Student: The target is an Imm26 family immunity protein from Alphaproteobacteria.

Target sequence: MGIKVSVGDVFLLPLDANKWTIGQLVSEWESELYVCVFDKMVETNVIDVRELDFLNLALLALTLDAKIFHGSGPIIGNYTGNISAIPQPAFKVRQSGVIYIESRDRSLTRIATQTELEVLRNRTISSPAVVEKAAQSYFGFRDWSPSFDKFSSEYAYRTCNFLHTKH

Starting nanobody, numbered sequentially: QVQLQESGGGLVQPGGSLRLSCAASGTSISYINIGWYRQAPGKERELVASITLSGNINYAESVEGRFTISRDNVKNTLYLQMNSLKPEDTAMYYCRDIKHGSWGQGTQVTVSS

Predicted structure:
Amino acid sequence: MGIKVSVGDVFLLPLDANKWTIGQLVSEWESELYVCVFDKMVETNVIDVRELDFLNLALLALTLDAKIFHGSGPIIGNYTGNISAIPQPAFKVRQSGVIYIESRDRSLTRIATQTELEVLRNRTISSPAVVEKAAQSYFGFRDWSPSFDKFSSEYAYRTCNFLHTKH
Amino acid sequence: QVQLQESGGGLVQPGGSLRLSCAASGTSISYINIGWYRQAPGKERELVASITLSGNINYAESVEGRFTISRDNVKNTLYLQMNSLKPEDTAMYYCRDIKHGSWGQGTQVTVSS
Repeated sequence: MGIKVSVGDVFLLPLDANKWTIGQLVSEWESELYVCVFDKMVETNVIDVRELDFLNLALLALTLDAKIFHGSGPIIGNYTGNISAIPQPAFKVRQSGVIYIESRDRSLTRIATQTELEVLRNRTISSPAVVEKAAQSYFGFRDWSPSFDKFSSEYAYRTCNFLHTKH
Repeated sequence: QVQLQESGGGLVQPGGSLRLSCAASGTSISYINIGWYRQAPGKERELVASITLSGNINYAESVEGRFTISRDNVKNTLYLQMNSLKPEDTAMYYCRDIKHGSWGQGTQVTVSS
């Protein structure tokens, strides 16, 4: 049974016994969620969400319905003050033999330029379990897999202005 | 492509102290998440302490209060100060770039009377 989520919802992701990191829903498109994970480890589930204005990003991910995160860490608040500062990536998509660039939420699209094609990746949606494992790896509780490289914020920063992407 | 070299291990009596060093080359340790791991004979490797880019530090419960992780970005070196050592701290100790983590040869710490 799905729990409705809203942009700005803040949730905990488990790292280890009594240790969590902080995640946030940045934007959504139908069932596709764009979430961030902060470079902050906490040992309590009482968090002042306004602290998010000051935290660095650890990971950025496209994922599915956040209800799976509720089983691992509940929604603990909502905050939108930081959302505009979080970069939202663009992706390439092929339609009828032509390669387009599209915004994170698919609201903007055009034919990709050659320069953009050198950078752009296909859209990849990862399960909440994979995002949780990547967070555990970021903080050293699990070995890093090369498949987690896609969650680096560098790509989002590199492509977020190609379409003037909004969150 | 960071290269990491551990040193500072040795034989010490229970209650004693050691400081392990991890010299880095190839990139600055300020750009990686880095940590200390250990492996005792017959056991799996375990995280001992880690520090992220933003300075978030974590310790295993077994060492909290006794061990201190630190880094010196000028010397490009990670340290583990180990105090109040116990026989169960006996292990091969490794420093590791958490994201790119190949394992080096490590440095042996042996705590016995």

Tutor: Every structure and outcome here is computed, with no binding measurement behind it.

Student: What happens with K99F and G101N in the binder's CDR3?

Tutor: Predicted affinity rises sharply, and this becomes the parent sequence. Lys99 rested against target Trp144, while Phe99 lies against both Trp144 and Tyr138, plausibly because a ring suits aromatic neighbors. Gly101 had no lasting contact, but Asn101 touches Trp144 and hydrogen-bonds to its backbone. This step cannot divide the credit.

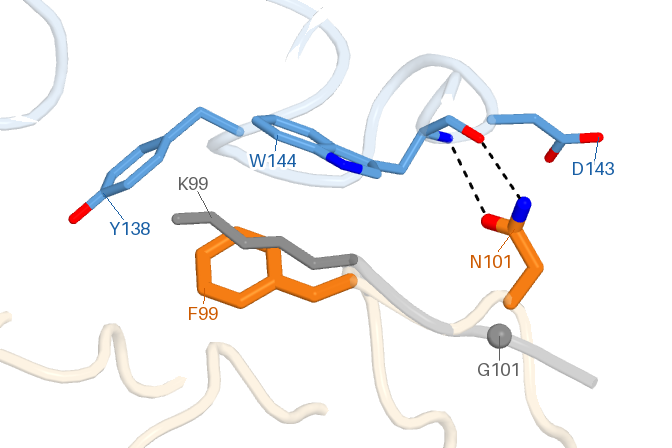
K99F and G101N by target Tyr138, Asp143 and Trp144, with old side chains gray, new ones orange and target residues blue. These views use one predicted model apiece and draw its polar contacts as dashes; a bond that most other predictions lack is treated as absent in the text.

Student: What about N56D in CDR2 with I98D in CDR3?

Tutor: The pair ranks far lower, with no reliable placement on the target, and is dropped. Binder Asn56 hydrogen-bonded to the backbone of target Asp39, and binder Ile98 sat against target Gly140. A negative charge beside Asp39 could be repelled, and one replacing Ile98 could be costly to bury. Either might be responsible.

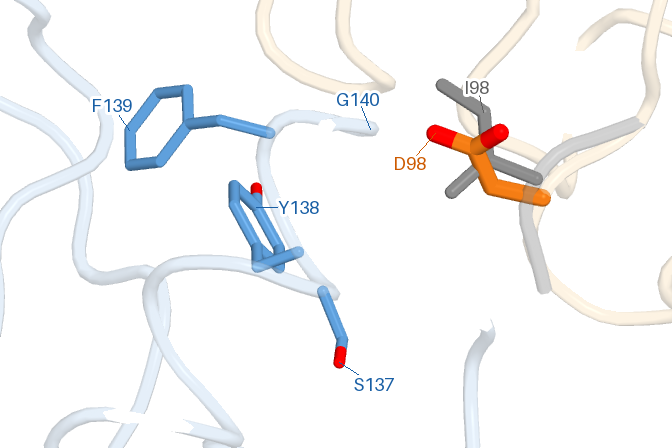
I98D laid onto the earlier design's pose, near target Ser137, Tyr138, Phe139 and Gly140.

Student: And N56T?

Tutor: It outperforms the parent sequence in silico and replaces it. Binder Thr56 keeps the hydrogen bond to target Asp39's backbone and also bonds to its side chain, which the parent's asparagine only touched. A short hydroxyl donor may fit that carboxylate well, though asparagine made the same bonds in the starting design, so the explanation is tentative.

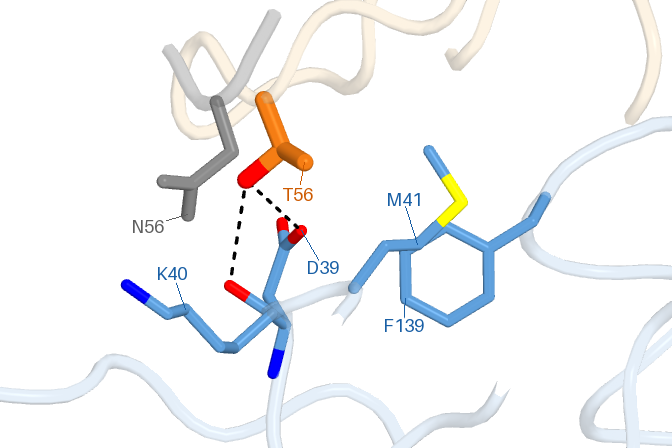
N56T beside target Asp39, Lys40, Met41 and Phe139.

Student: What does Y31L do in CDR1?

Tutor: The ranking hardly moves, so Tyr31 stays. Neither tyrosine nor leucine makes a lasting contact with the target here.

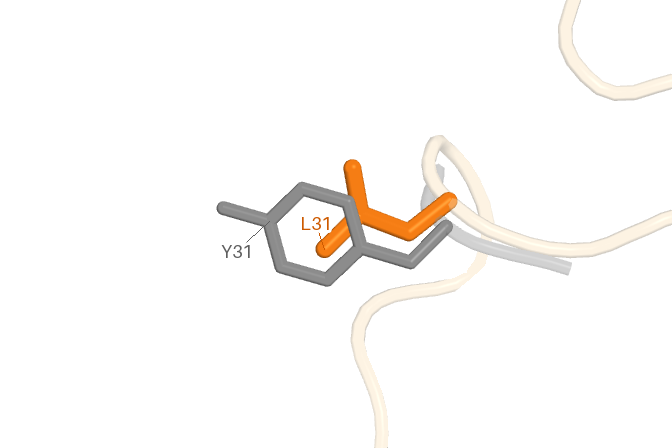
Y31L, with no target residue close enough to draw.

Student: How about N33V in CDR1 with I57Y in CDR2?

Tutor: Together they are predicted to be very harmful, leaving no dependable pose, and neither is kept. Binder Asn33 lay against target Tyr138 and hydrogen-bonded to its backbone, which valine's side chain cannot do. Binder Ile57 only grazed target Met41, and a bulkier tyrosine might crowd that spot. Their effects cannot be separated.

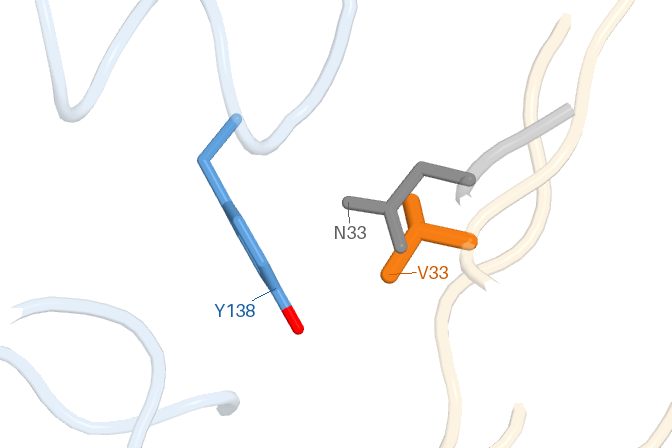
N33V next to target Tyr138.

Student: What comes of T56N with R96F in CDR3?

Tutor: Predicted affinity falls steeply and the pose becomes uncertain, so the parent sequence stands. Binder Thr56 bonded to target Asp39, and binder Arg96 formed a salt bridge with target Asp143. Asparagine at 56 supported a pose earlier, so the likelier cause is phenylalanine leaving Asp143 without its positive partner, though that change is not tested alone.

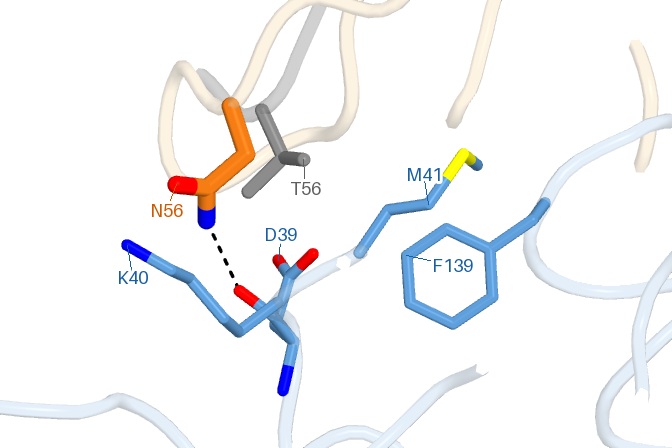
T56N beside target Asp39, Lys40, Met41 and Phe139.

Student: What if CDR2 takes S54G?

Tutor: It is predicted to be harmless, but brings no gain and is set aside. Binder Ser54 hydrogen-bonded to target Asp39 and touched both it and the target's Asn56. Gly54 bonds to Asp39 through its backbone instead, while binder Thr56 and Asn58 gain contact with target Phe139 and Phe141, respectively. The serine hydroxyl seems dispensable.

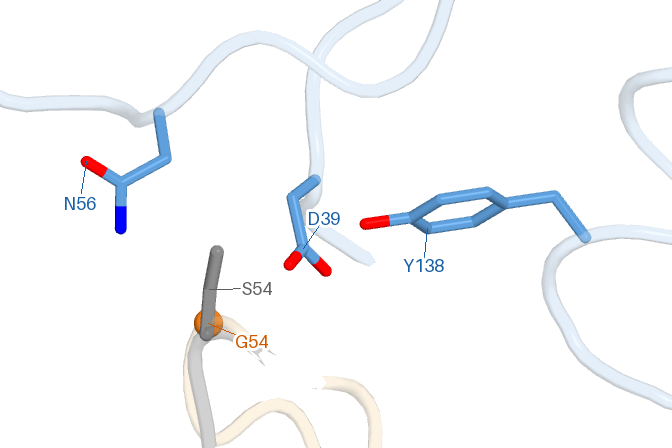
S54G near target Asp39, Asn56 and Tyr138.

Student: How does F99V fare?

Tutor: It ranks much lower, so Phe99 remains. Binder Val99 still touches target Trp144 and gains a backbone hydrogen bond to it, but loses Tyr138. Binder Asn101 also loses its bond to the Trp144 backbone, and a new bond from binder Ser54 to target Asn56 does not compensate. Valine is probably too small to span both target rings.

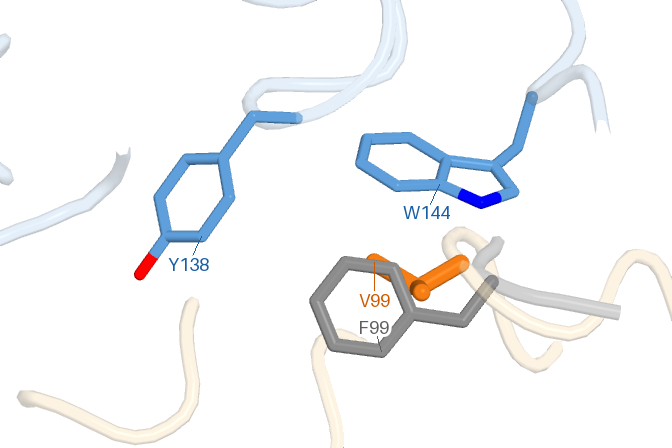
F99V by target Tyr138 and Trp144.

Student: And I34M in CDR1 together with S54G?

Tutor: Predicted affinity rises, and both enter the parent sequence. Binder Gly54 now only brushes target Asp39 and Asn56, without serine's hydrogen bond. Neither isoleucine nor methionine at 34 steadily touches the target. Since S54G alone was neutral, the gain seems to need Met34, alone or with the glycine, but the contacts do not explain it.

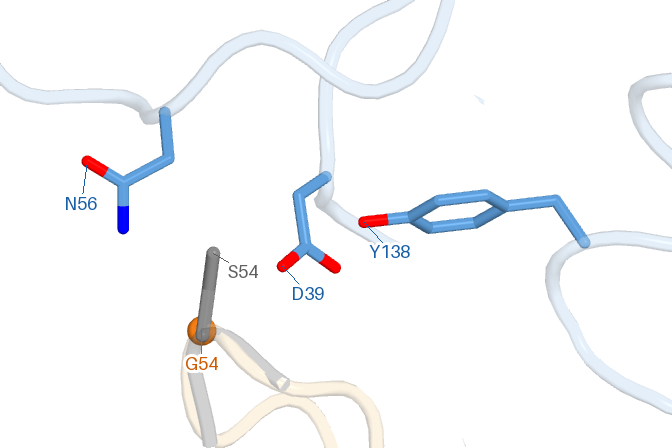
S54G near target Asp39, Asn56 and Tyr138.

Student: What about Y31L with L53A in CDR2?

Tutor: Predicted affinity holds level, and neither is adopted. Binder position 31 stays out of steady contact, and Ala53 gives up only the faint touch of Leu53 on target Tyr138, which apparently contributes little.

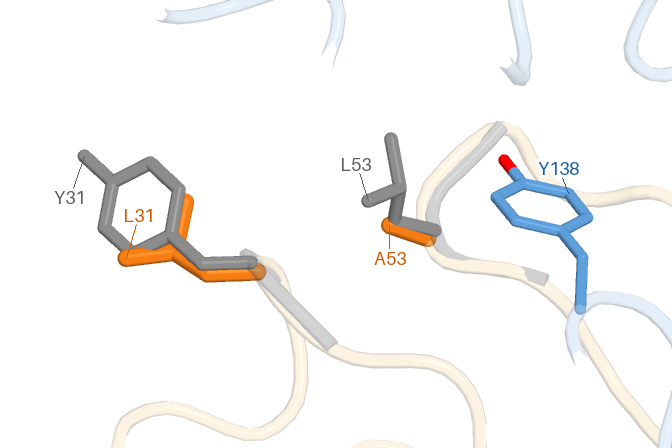
L53A and Y31L, with target Tyr138.

Student: What follows from M34I and F99R?

Tutor: This variant underperforms in silico and is discarded. Binder Arg99 reaches target Tyr138 and Trp144, as phenylalanine did, and adds a backbone hydrogen bond to Trp144, but binder Asn101 no longer rests against that tryptophan. A flexible, charged chain may suit the patch less than a ring. However, M34I, though out of contact, undoes part of an earlier gain and could account for the loss.

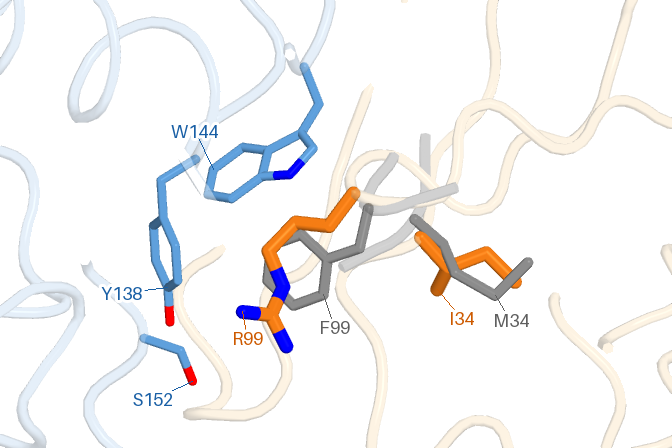
F99R and M34I, with target Tyr138, Trp144 and Ser152.

Student: Does S30G in CDR1 matter?

Tutor: It ranks about level with the parent sequence, which keeps Ser30. Neither residue engages the target consistently.

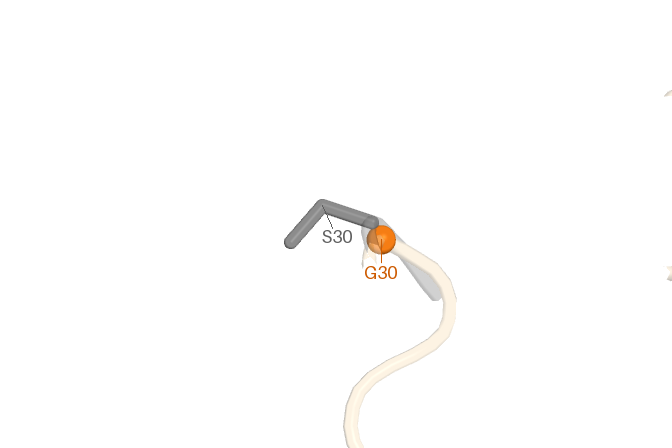
S30G, with no target residue close enough to draw.

Student: And L53A with H100R in CDR3?

Tutor: The combination is predicted to be harmless, with no benefit, and is left out. Binder Ala53 again loses a marginal contact with target Tyr138, while position 100 finds no stable partner as histidine or arginine.

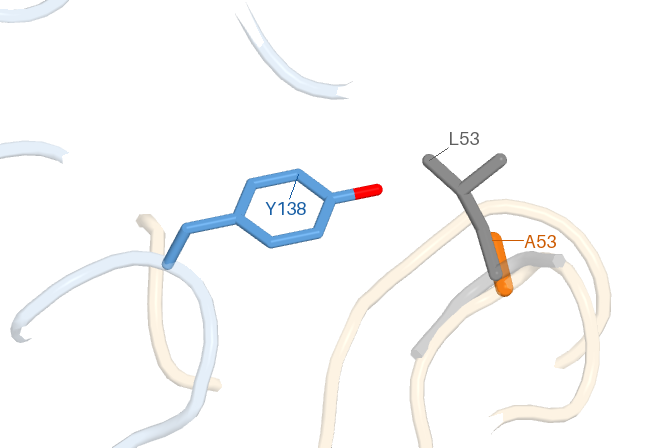
L53A near target Tyr138.

Student: What does H100R do alone?

Tutor: Predicted affinity is essentially unchanged, so His100 stays. Although its neighbors in the binder both touch target Trp144, residue 100 makes no steady contact before or after.

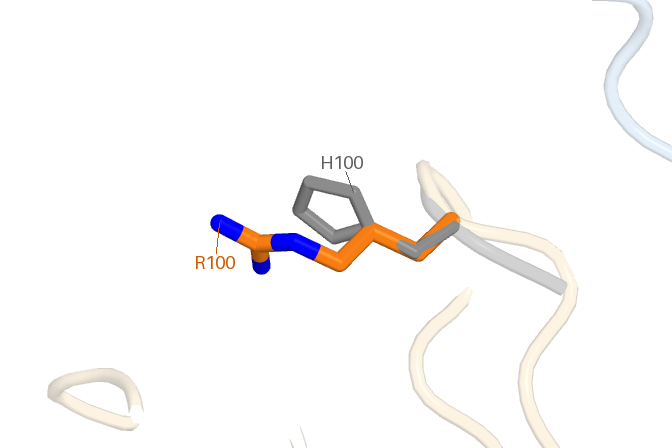
H100R, with no target residue close enough to draw.

Student: And Y31L on the current parent sequence?

Tutor: It performs about the same in silico and is not carried forward. Even with Met34 and Gly54 in the binder, neither side chain at 31 settles against the target.

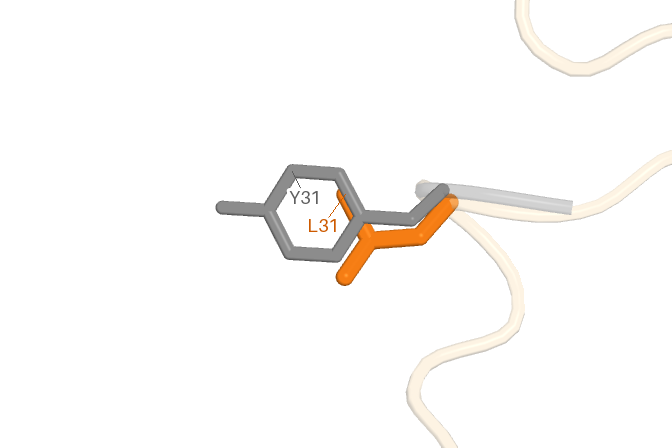
Y31L, with no target residue close enough to draw.

Student: Which design comes out best overall?

Tutor: The one carrying I34M, S54G, N56T, K99F and G101N. It ranks far above the start, with a confidently predicted interface.

Best sequence: QVQLQESGGGLVQPGGSLRLSCAASGTSISYINMGWYRQAPGKERELVASITLGGTINYAESVEGRFTISRDNVKNTLYLQMNSLKPEDTAMYYCRDIFHNSWGQGTQVTVSS

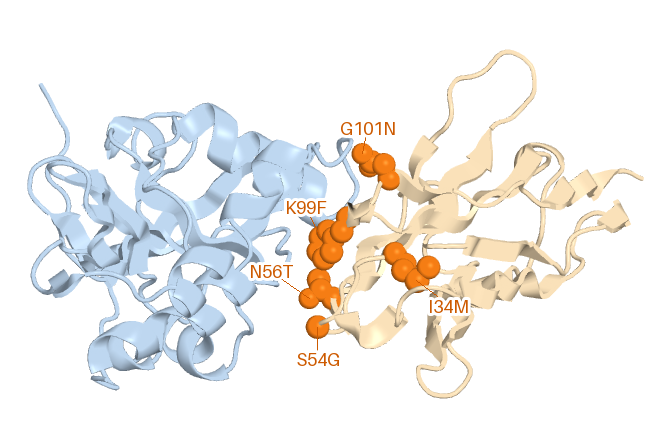
The whole final complex, target pale blue and binder pale orange, with side chains that differ from the start as orange spheres.

Student: So what does this target want from a binder?

Tutor: The predictions favor a large aromatic at binder position 99, spanning helical Tyr138 and loop residue Trp144 of the target, with Asn101 bonding to the Trp144 backbone. They favor neutral hydroxyl donors, binder Thr52 and Thr56, at target Asp39, and a positive Arg96 opposite target Asp143.

The modelled interface also relies on binder Asn33, Ser50 and Tyr37 bonding to the backbone of target Tyr138, Phe139 and Gly140, respectively. Hydrophobic binder Ile98 and Leu47 cover target Gly140 and Phe141, while binder Asn58 and the Tyr59 backbone hold target Lys19. Several of these are never varied.

Binder Met34 is favored alongside Gly54 for unclear reasons, and positions 30, 31, 53 and 100 tolerate the changes tried. The clearest thing to avoid is shrinking Phe99 to valine. With less certainty, since they come from paired changes, the predictions also discourage acids at 56 or 98, arginine at 99, tyrosine at 57, and hydrophobic replacements for Asn33 or Arg96.